# Recognition of a DUF1499 Protein by a Three-Helix Minibinder

The surface that the binder covered on its target, a DUF1499 domain-containing protein, was built largely from loops, with short stretches of strand and helix alongside. It offered a pair of phenylalanines, a methionine-bearing loop with accessible backbone groups, and several lysines and arginines.

Target sequence: MISGFLKPIGIFDGKFYPCPNTPNCVSTQATDEKHKIDPIQYSGSLSEAKKNMLKIINSLKRSKIITDKEKYIHVEFRTATFKFVDDVEFLFNDKEKIIHFRSRARLGYSDMGVNRKRMNNIKNMYANF

The binder had 63 residues in three helices, with a proline-rich loop between the first and second.

Starting sequence: MSPELIRLVEAFYERYMQERAASGGPPPPPDDEAFDRAMLRAFSEAVGISEEALERFFDRAEQ

Co-folded model of the target and the binder:
Amino acid sequence: MISGFLKPIGIFDGKFYPCPNTPNCVSTQATDEKHKIDPIQYSGSLSEAKKNMLKIINSLKRSKIITDKEKYIHVEFRTATFKFVDDVEFLFNDKEKIIHFRSRARLGYSDMGVNRKRMNNIKNMYANF
Amino acid sequence: MSPELIRLVEAFYERYMQERAASGGPPPPPDDEAFDRAMLRAFSEAVGISEEALERFFDRAEQ
């Protein structure tokens, strides 16, 4: 696996680990312009929101669900040739009816905006539910 | 053996992405296989290892 470095993944104190000081990460919990991105709003039950997100994830190429918990999903996305890995995490806040997420490349400095584009695509797909 | 090649891939990727950004090229779409193939070709030329051999290495490294 080209992404031989393990990076912090998971929830600590109710939050994702922060984005590193590289432009190849976006997070709904970041406040700086380089990393911030708006979360997904949902209506209905947590169960329905989870089902909708899993349907979206499963429709995307080279995705692999690593962790699937009640309020948390961790997905790996791989590139076709080099097998570079991006980690995407989702955290559901059912009180506020929002889905927080973080999308991050394991390798390199710049992704030319690929992580942001992926998350914007997912947000658009979610809006069609 | 893989550690040296991994470091070469990392260094190459950084330079490739930096040079593309500097040239003003558009960002690739997520999951753009043509972009990945072009980068593999450039890496193959830089290190003198065929694309086919590199693909087999990357496939095995994923396991």
């Amino acid at each position: 696996m080209i992404s031989g470095f393990l990076k912090p993944i998971g929830i600590f104190d109710g939050k994702f680990y922060p984005c590193p000081n590289t432009p190849n990460c976006v997070s709904t919990q970041a406040t700086d312009e380089k990393h911030k991105i708006d979360p997904i709003q949902y209506s209905g039950s947590l169960s329905e929101a989870k089902k909708n997100m899993l349907k979206i994830i499963n429709s995307l190429k080279r995705s692999k669900i690593i962790t699937d918990k009640e309020k948390y999903i961790h997905v790996e996305f791989r590139t076709a040739t080099f097998k570079f890995v991006d980690d995407v995490e989702f955290l559901f806040n059912d009180k506020e009816k929002i889905i927080h997420f973080r999308s991050r490349a394991r390798l390199g400095y710049s992704d030319m905006g690929v992580n942001r584009k992926r998350m914007n695509n997912i947000k658009n797909m979610y809006a069609n539910f | 053996m893989s550690p040296e090649l991994i470091r070469l891939v990392e260094a190459f990727y950084e330079r490739y992405m930096q040079e593309r950004a500097a040239s003003g090229g558009p960002p690739p779409p997520p999951d753009d296989e043509a972009f990945d193939r072009a980068m593999l070709r450039a890496f193959s030329e830089a290190v003198g290892i065929s694309e086919e051999a590199l693909e087999r290495f990357f496939d095995r490294a994923e396991q």

Each round altered the parent, meaning the best design up to that point. All structures were computed, and computation rather than measurement decided whether a change strengthened binding, weakened it or left it alone.

## Acidic side chains around the interface

Round 1 put glutamate in place of Asp36 and leucine in place of Ala61, and the variant was predicted to bind about as well as the parent, which was retained. Asp36 had touched target Thr81 and hydrogen-bonded to the backbone of target Ala80. The longer glutamate bonded to the target's Thr79 and its backbone from Ala80 to Phe82, while Leu61 reached target Ile2. Binder Glu62 also switched its salt bridge from target Arg78 to Lys83. The richer network brought no net gain.

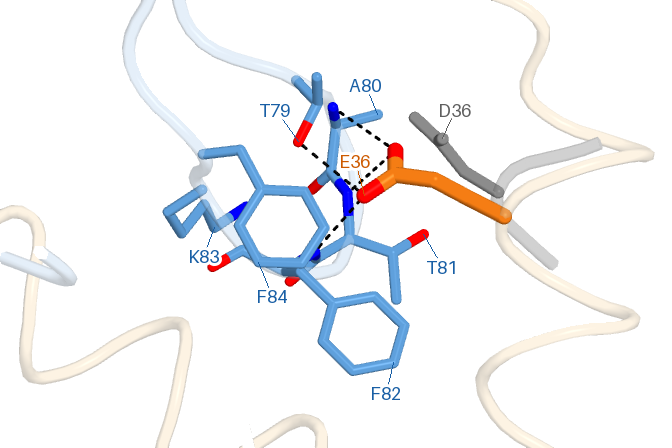
Glutamate in place of Asp36 beside target Thr79 to Phe84, with the old side chain gray, the new one orange and target residues blue. Here and below, any dashes link polar atoms that lie close in one sampled model; the text counts only contacts that most of the models share.

With histidine in place of Asp31, the design in round 2 was predicted to bind worse. The aspartate had rested against target Lys61 and formed a salt bridge with target Arg62. The variant could not be placed reliably, but a mostly neutral histidine would probably be a poor substitute in that charge pair.

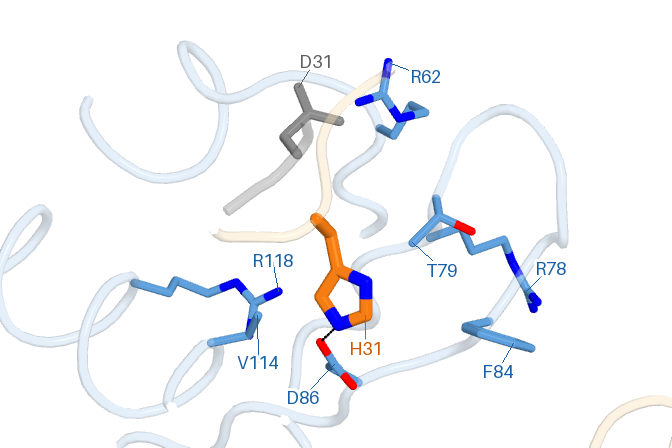
Histidine in place of Asp31, with target residues including Arg62, Val114 and Arg118.

Round 3 tried alanine in place of Glu62, which left predicted binding essentially unchanged and was not adopted. Alanine still touched target Lys83 but gave up the salt bridge to target Arg78. That bridge seemed to be worth little, as is common for charge pairs that compete with water.

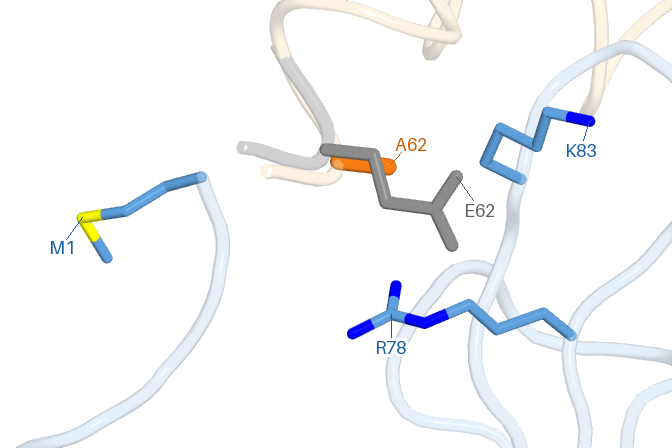
Alanine in place of Glu62, near target Arg78 and Lys83.

Aspartate in place of Glu14, in round 4, gave a design predicted to bind better, and it became the parent. The shorter side chain no longer lay against target Tyr109, but it kept the hydrogen bond to that residue's backbone and the contact with target Gly108. One helical turn away, binder Glu10 gained a bond to the Gly108 backbone. Aspartate may have held the loop while giving up less freedom of movement.

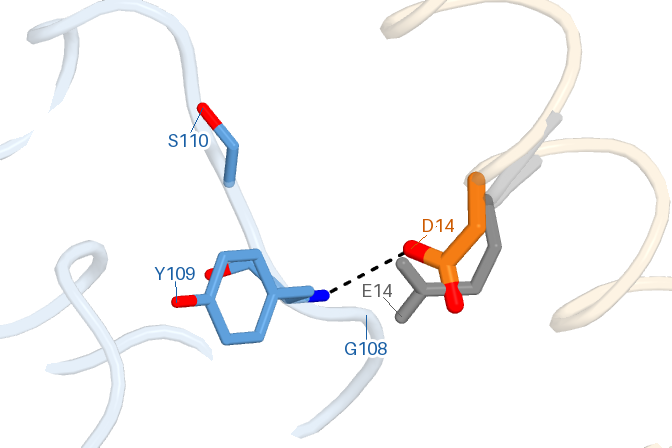
Aspartate in place of Glu14, beside target Gly108, Tyr109 and Ser110.

Round 5 combined histidine in place of Asp31 with phenylalanine in place of Asp36. This variant was predicted to bind far worse, and no dependable complex emerged. The changes removed both the acid paired with target Arg62 and the one bonded to the backbone of target Ala80. Phenylalanine's ring could not supply that bond, although its share of the loss was not isolated.

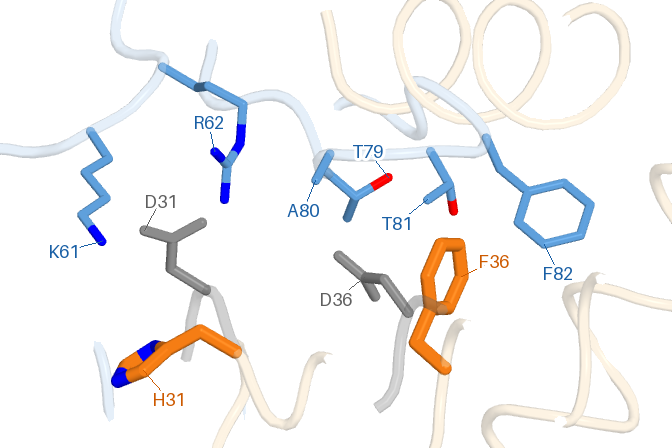
Histidine in place of Asp31 and phenylalanine in place of Asp36, laid onto the parent's pose near target Lys61, Arg62 and Thr79 to Phe82.

In round 6, aspartate in place of Glu10 worsened predicted binding. The residue still met target Leu107 and bonded to the backbone of target Gly108, but no longer nestled against the glycine. Position 10 apparently needed the reach that position 14 could spare.

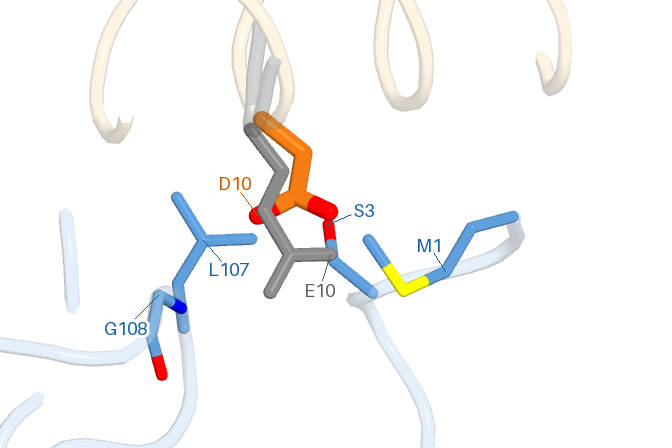
Aspartate in place of Glu10, with target Leu107 and Gly108.

## The nonpolar contacts and their margins

Round 7 introduced glutamine in place of Leu40, and the design was predicted to bind far worse. From the second helix, leucine had pressed against target Thr81 and Phe82. The variant had no well-defined placement, plausibly because an amide is costly to strip of water and bury beside an aromatic ring.

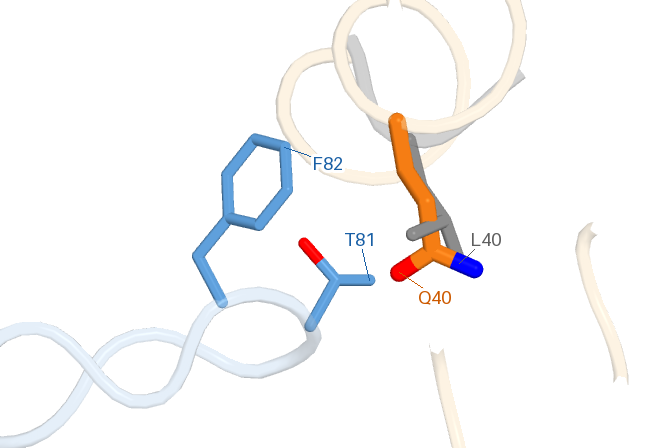
Glutamine in place of Leu40, with target Thr81 and Phe82.

Tyrosine in place of Pro30 made predicted binding far worse in round 8. Proline had fitted against Val114, Lys117 and Arg118 on the target's helix. No trustworthy arrangement was found for the variant. Tyrosine may have been too large for the site, or the binder's loop may have needed proline's rigidity.

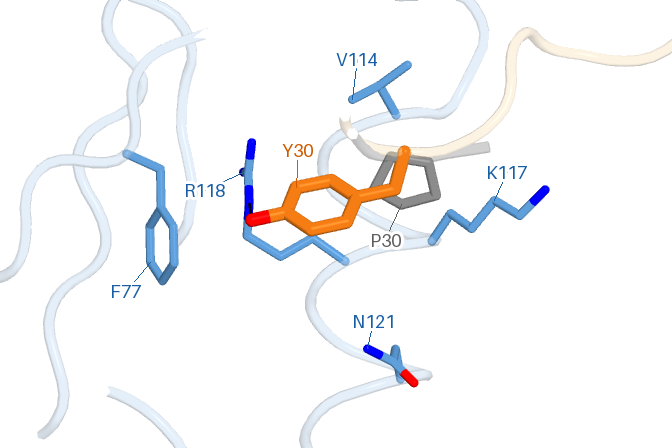
Tyrosine in place of Pro30, with target residues including Val114, Lys117 and Arg118.

The round 9 variant, with tyrosine in place of Glu62, was predicted to bind worse. It kept contact with target Lys83 and lost the salt bridge to target Arg78. Since alanine had shed the same bridge without penalty, the bulky ring was the likelier cause.

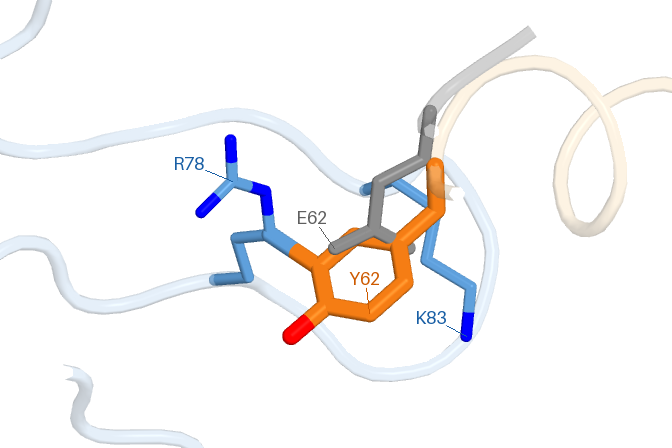
Tyrosine in place of Glu62, near target Arg78 and Lys83.

Round 10 paired glutamate in place of Ala21 with alanine in place of Glu62. The result was predicted to bind better, and both changes were carried forward. Ala21 had only grazed target Met112, whereas glutamate lay against it and hydrogen-bonded to target Ser110. Ala62 again kept only target Lys83 as a partner, and binder Asp31 drew away from target Lys61. Because Ala62 alone had been neutral in an earlier parent, Glu21 was the more probable source of the gain.

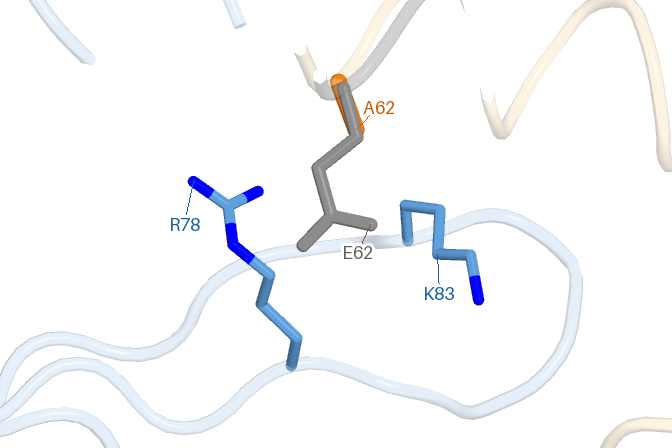
Alanine in place of Glu62, one of this round's two changes, near target Arg78 and Lys83.

Phenylalanine in place of Ala62 followed in round 11, with far worse predicted binding. Both side chains touched target Lys83, so the contacts did not explain the drop. Together with the tyrosine result, it suggested that this end of the third helix accommodated aromatic rings poorly.

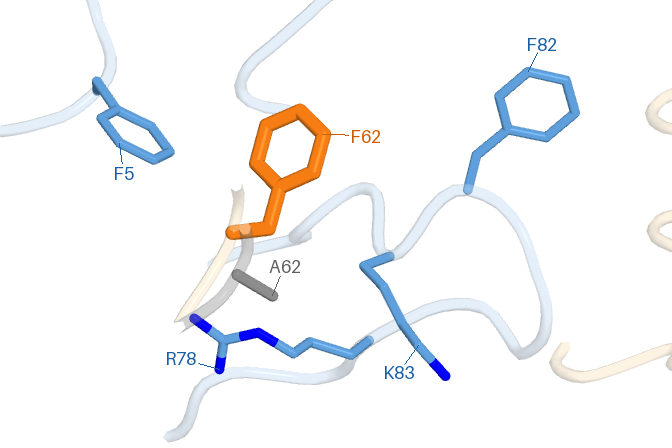
Phenylalanine in place of Ala62, with target Phe5, Arg78, Phe82 and Lys83.

In round 12, a design carrying alanine in place of Met39 was predicted to bind far worse. Methionine had leaned on target Phe82, as had binder Val9, Leu40, Phe43 and Phe58. The variant's position on the target was uncertain, but cutting the side chain back to a methyl group probably left a gap in this nonpolar enclosure.

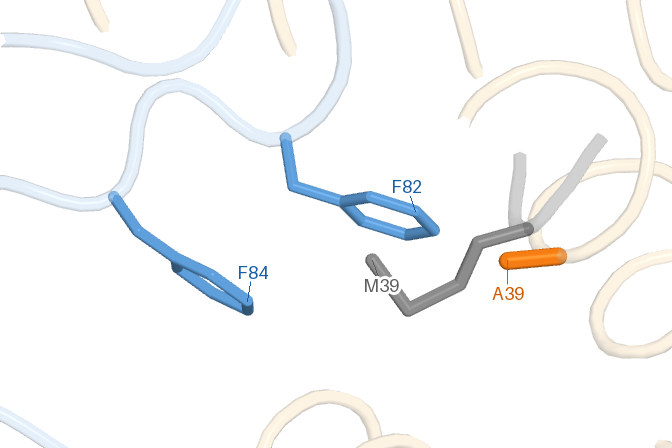
Alanine in place of Met39, with target Phe82 and Phe84.

Round 13 set glutamine in place of Met39 and glutamate in place of Asp59. Predicted binding was far worse, again without a reliable complex. Glutamine had roughly methionine's length but was a polar partner for target Phe82, while glutamate preserved the charge that Asp59 had offered target Lys83. Suspicion therefore fell on position 39, though the two effects could not be separated.

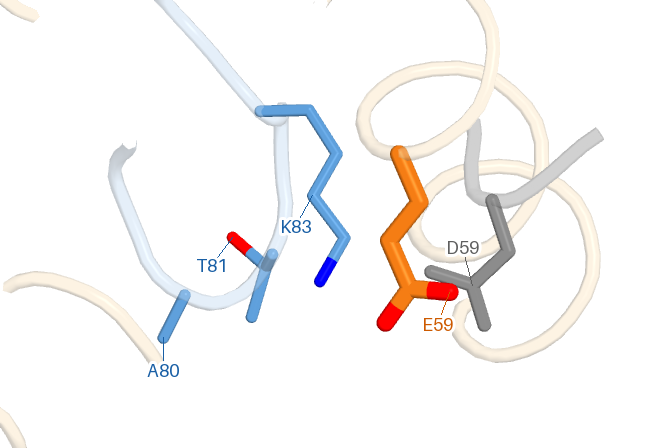
Glutamate in place of Asp59, laid onto the parent's pose near target Ala80, Thr81 and Lys83.

## The proline-rich loop and its flanking helices

With asparagine in place of Pro29, the round 14 design was predicted to bind far better and took over as parent. Proline had scarcely reached target Lys117, whereas asparagine formed a hydrogen bond with it. Binder Asp31 also regained its contact with target Lys61. An amide oxygen is a natural acceptor for lysine, and removing a proline may also have let the loop settle more comfortably.

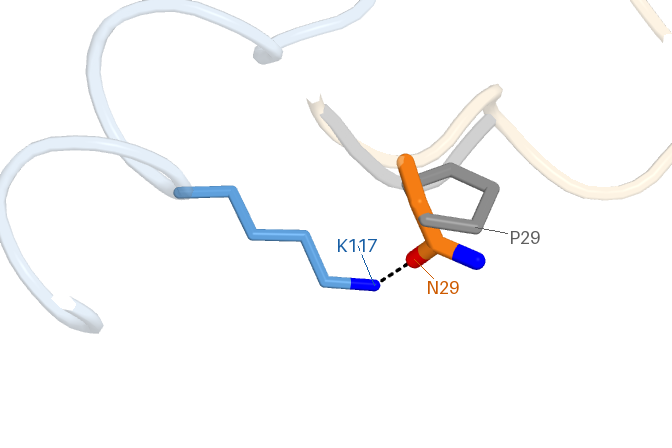
Asparagine in place of Pro29, beside target Lys117.

Round 15 tested glutamine in place of Met1, and the variant was predicted to bind worse. Neither residue made lasting contact with the target. The binder's loop nevertheless shifted, gaining backbone hydrogen bonds to target Lys61 and Arg62 while losing, among other contacts, the bond from Asn29 to target Lys117. How the change at the chain's end led to this was unclear.

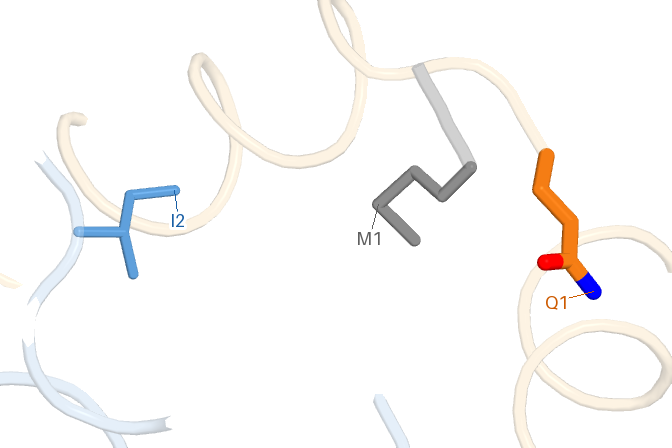
Glutamine in place of Met1, with target Ile2.

Methionine in place of Glu21, in round 16, yielded a design predicted to bind far worse. It maintained contact with target Met112 but lost the hydrogen bond to target Ser110. In the binder's loop, Asn29 lost its bond to target Lys117, and Pro30 left the target's helix as its backbone bonded to target Arg62. Nonpolar contact alone appeared insufficient at position 21.

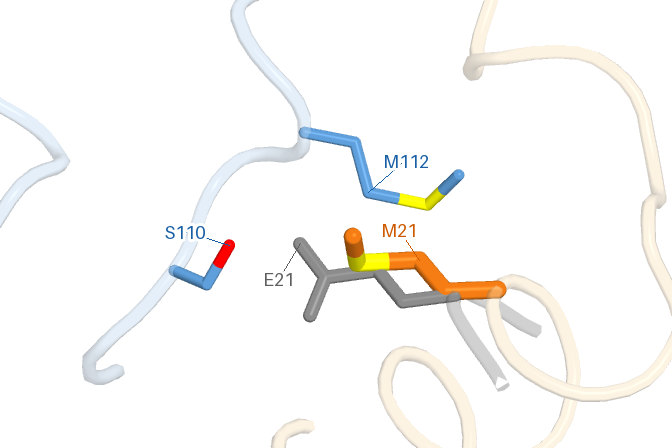
Methionine in place of Glu21, beside target Ser110 and Met112.

Round 17 put proline in place of Asn29 and glutamate in place of Asp36. The variant was predicted to bind far worse, so the parent stood. Glu36 made the same extended network along target Thr79 to Phe82 as in round 1, but Pro29 could not hydrogen-bond to target Lys117, and packing against target Lys61 and Arg62 loosened. Rounds 1 and 14 pointed to the loss of asparagine as the likelier cause.

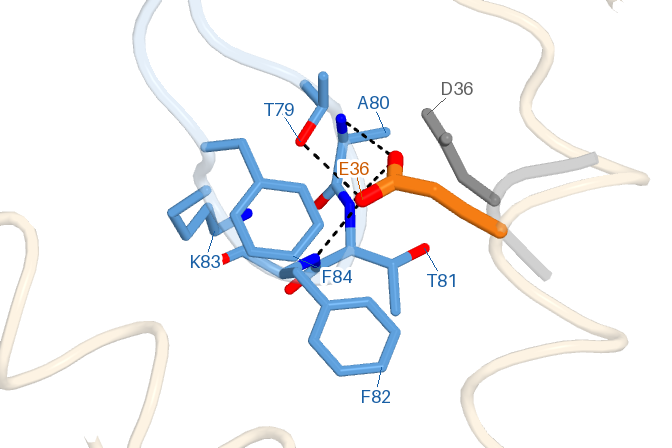
Glutamate in place of Asp36, one of this round's two changes, beside target Thr79 to Phe84.

## The interface as a whole

The best design was that of round 14, which differed from the start by Asp14, Glu21, Asn29 and Ala62 and was predicted to bind far better.

Final sequence: MSPELIRLVEAFYDRYMQEREASGGPPPNPDDEAFDRAMLRAFSEAVGISEEALERFFDRAAQ

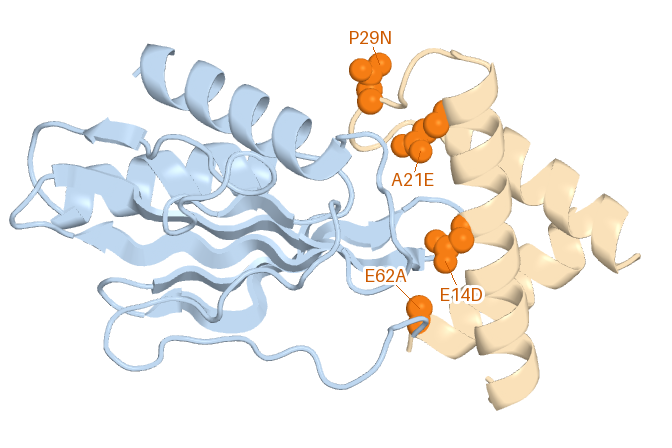
The final complex, with the target pale blue, the binder pale orange and the side chains that differ from the start as orange spheres.

The predictions favored a nonpolar enclosure for target Phe82, with full-sized hydrophobic side chains at binder positions 39 and 40. Along the target's loop from Leu107 to Met112, they favored hydrogen-bonding acids of matched length on the binder: glutamate at 10, aspartate at 14 and glutamate at 21. In the binder's own loop, they preferred asparagine at 29 for target Lys117, proline at 30 against the target's helix, and aspartate at 31 opposite target Arg62. Binder Asp36 engaged the target's backbone, and lengthening it showed no evident advantage.

They disfavored shrinking the side chains around target Phe82 or making them polar, removing the acid at binder position 21 or 31, and placing an aromatic ring at 30 or 62. At position 62, a small alanine was enough.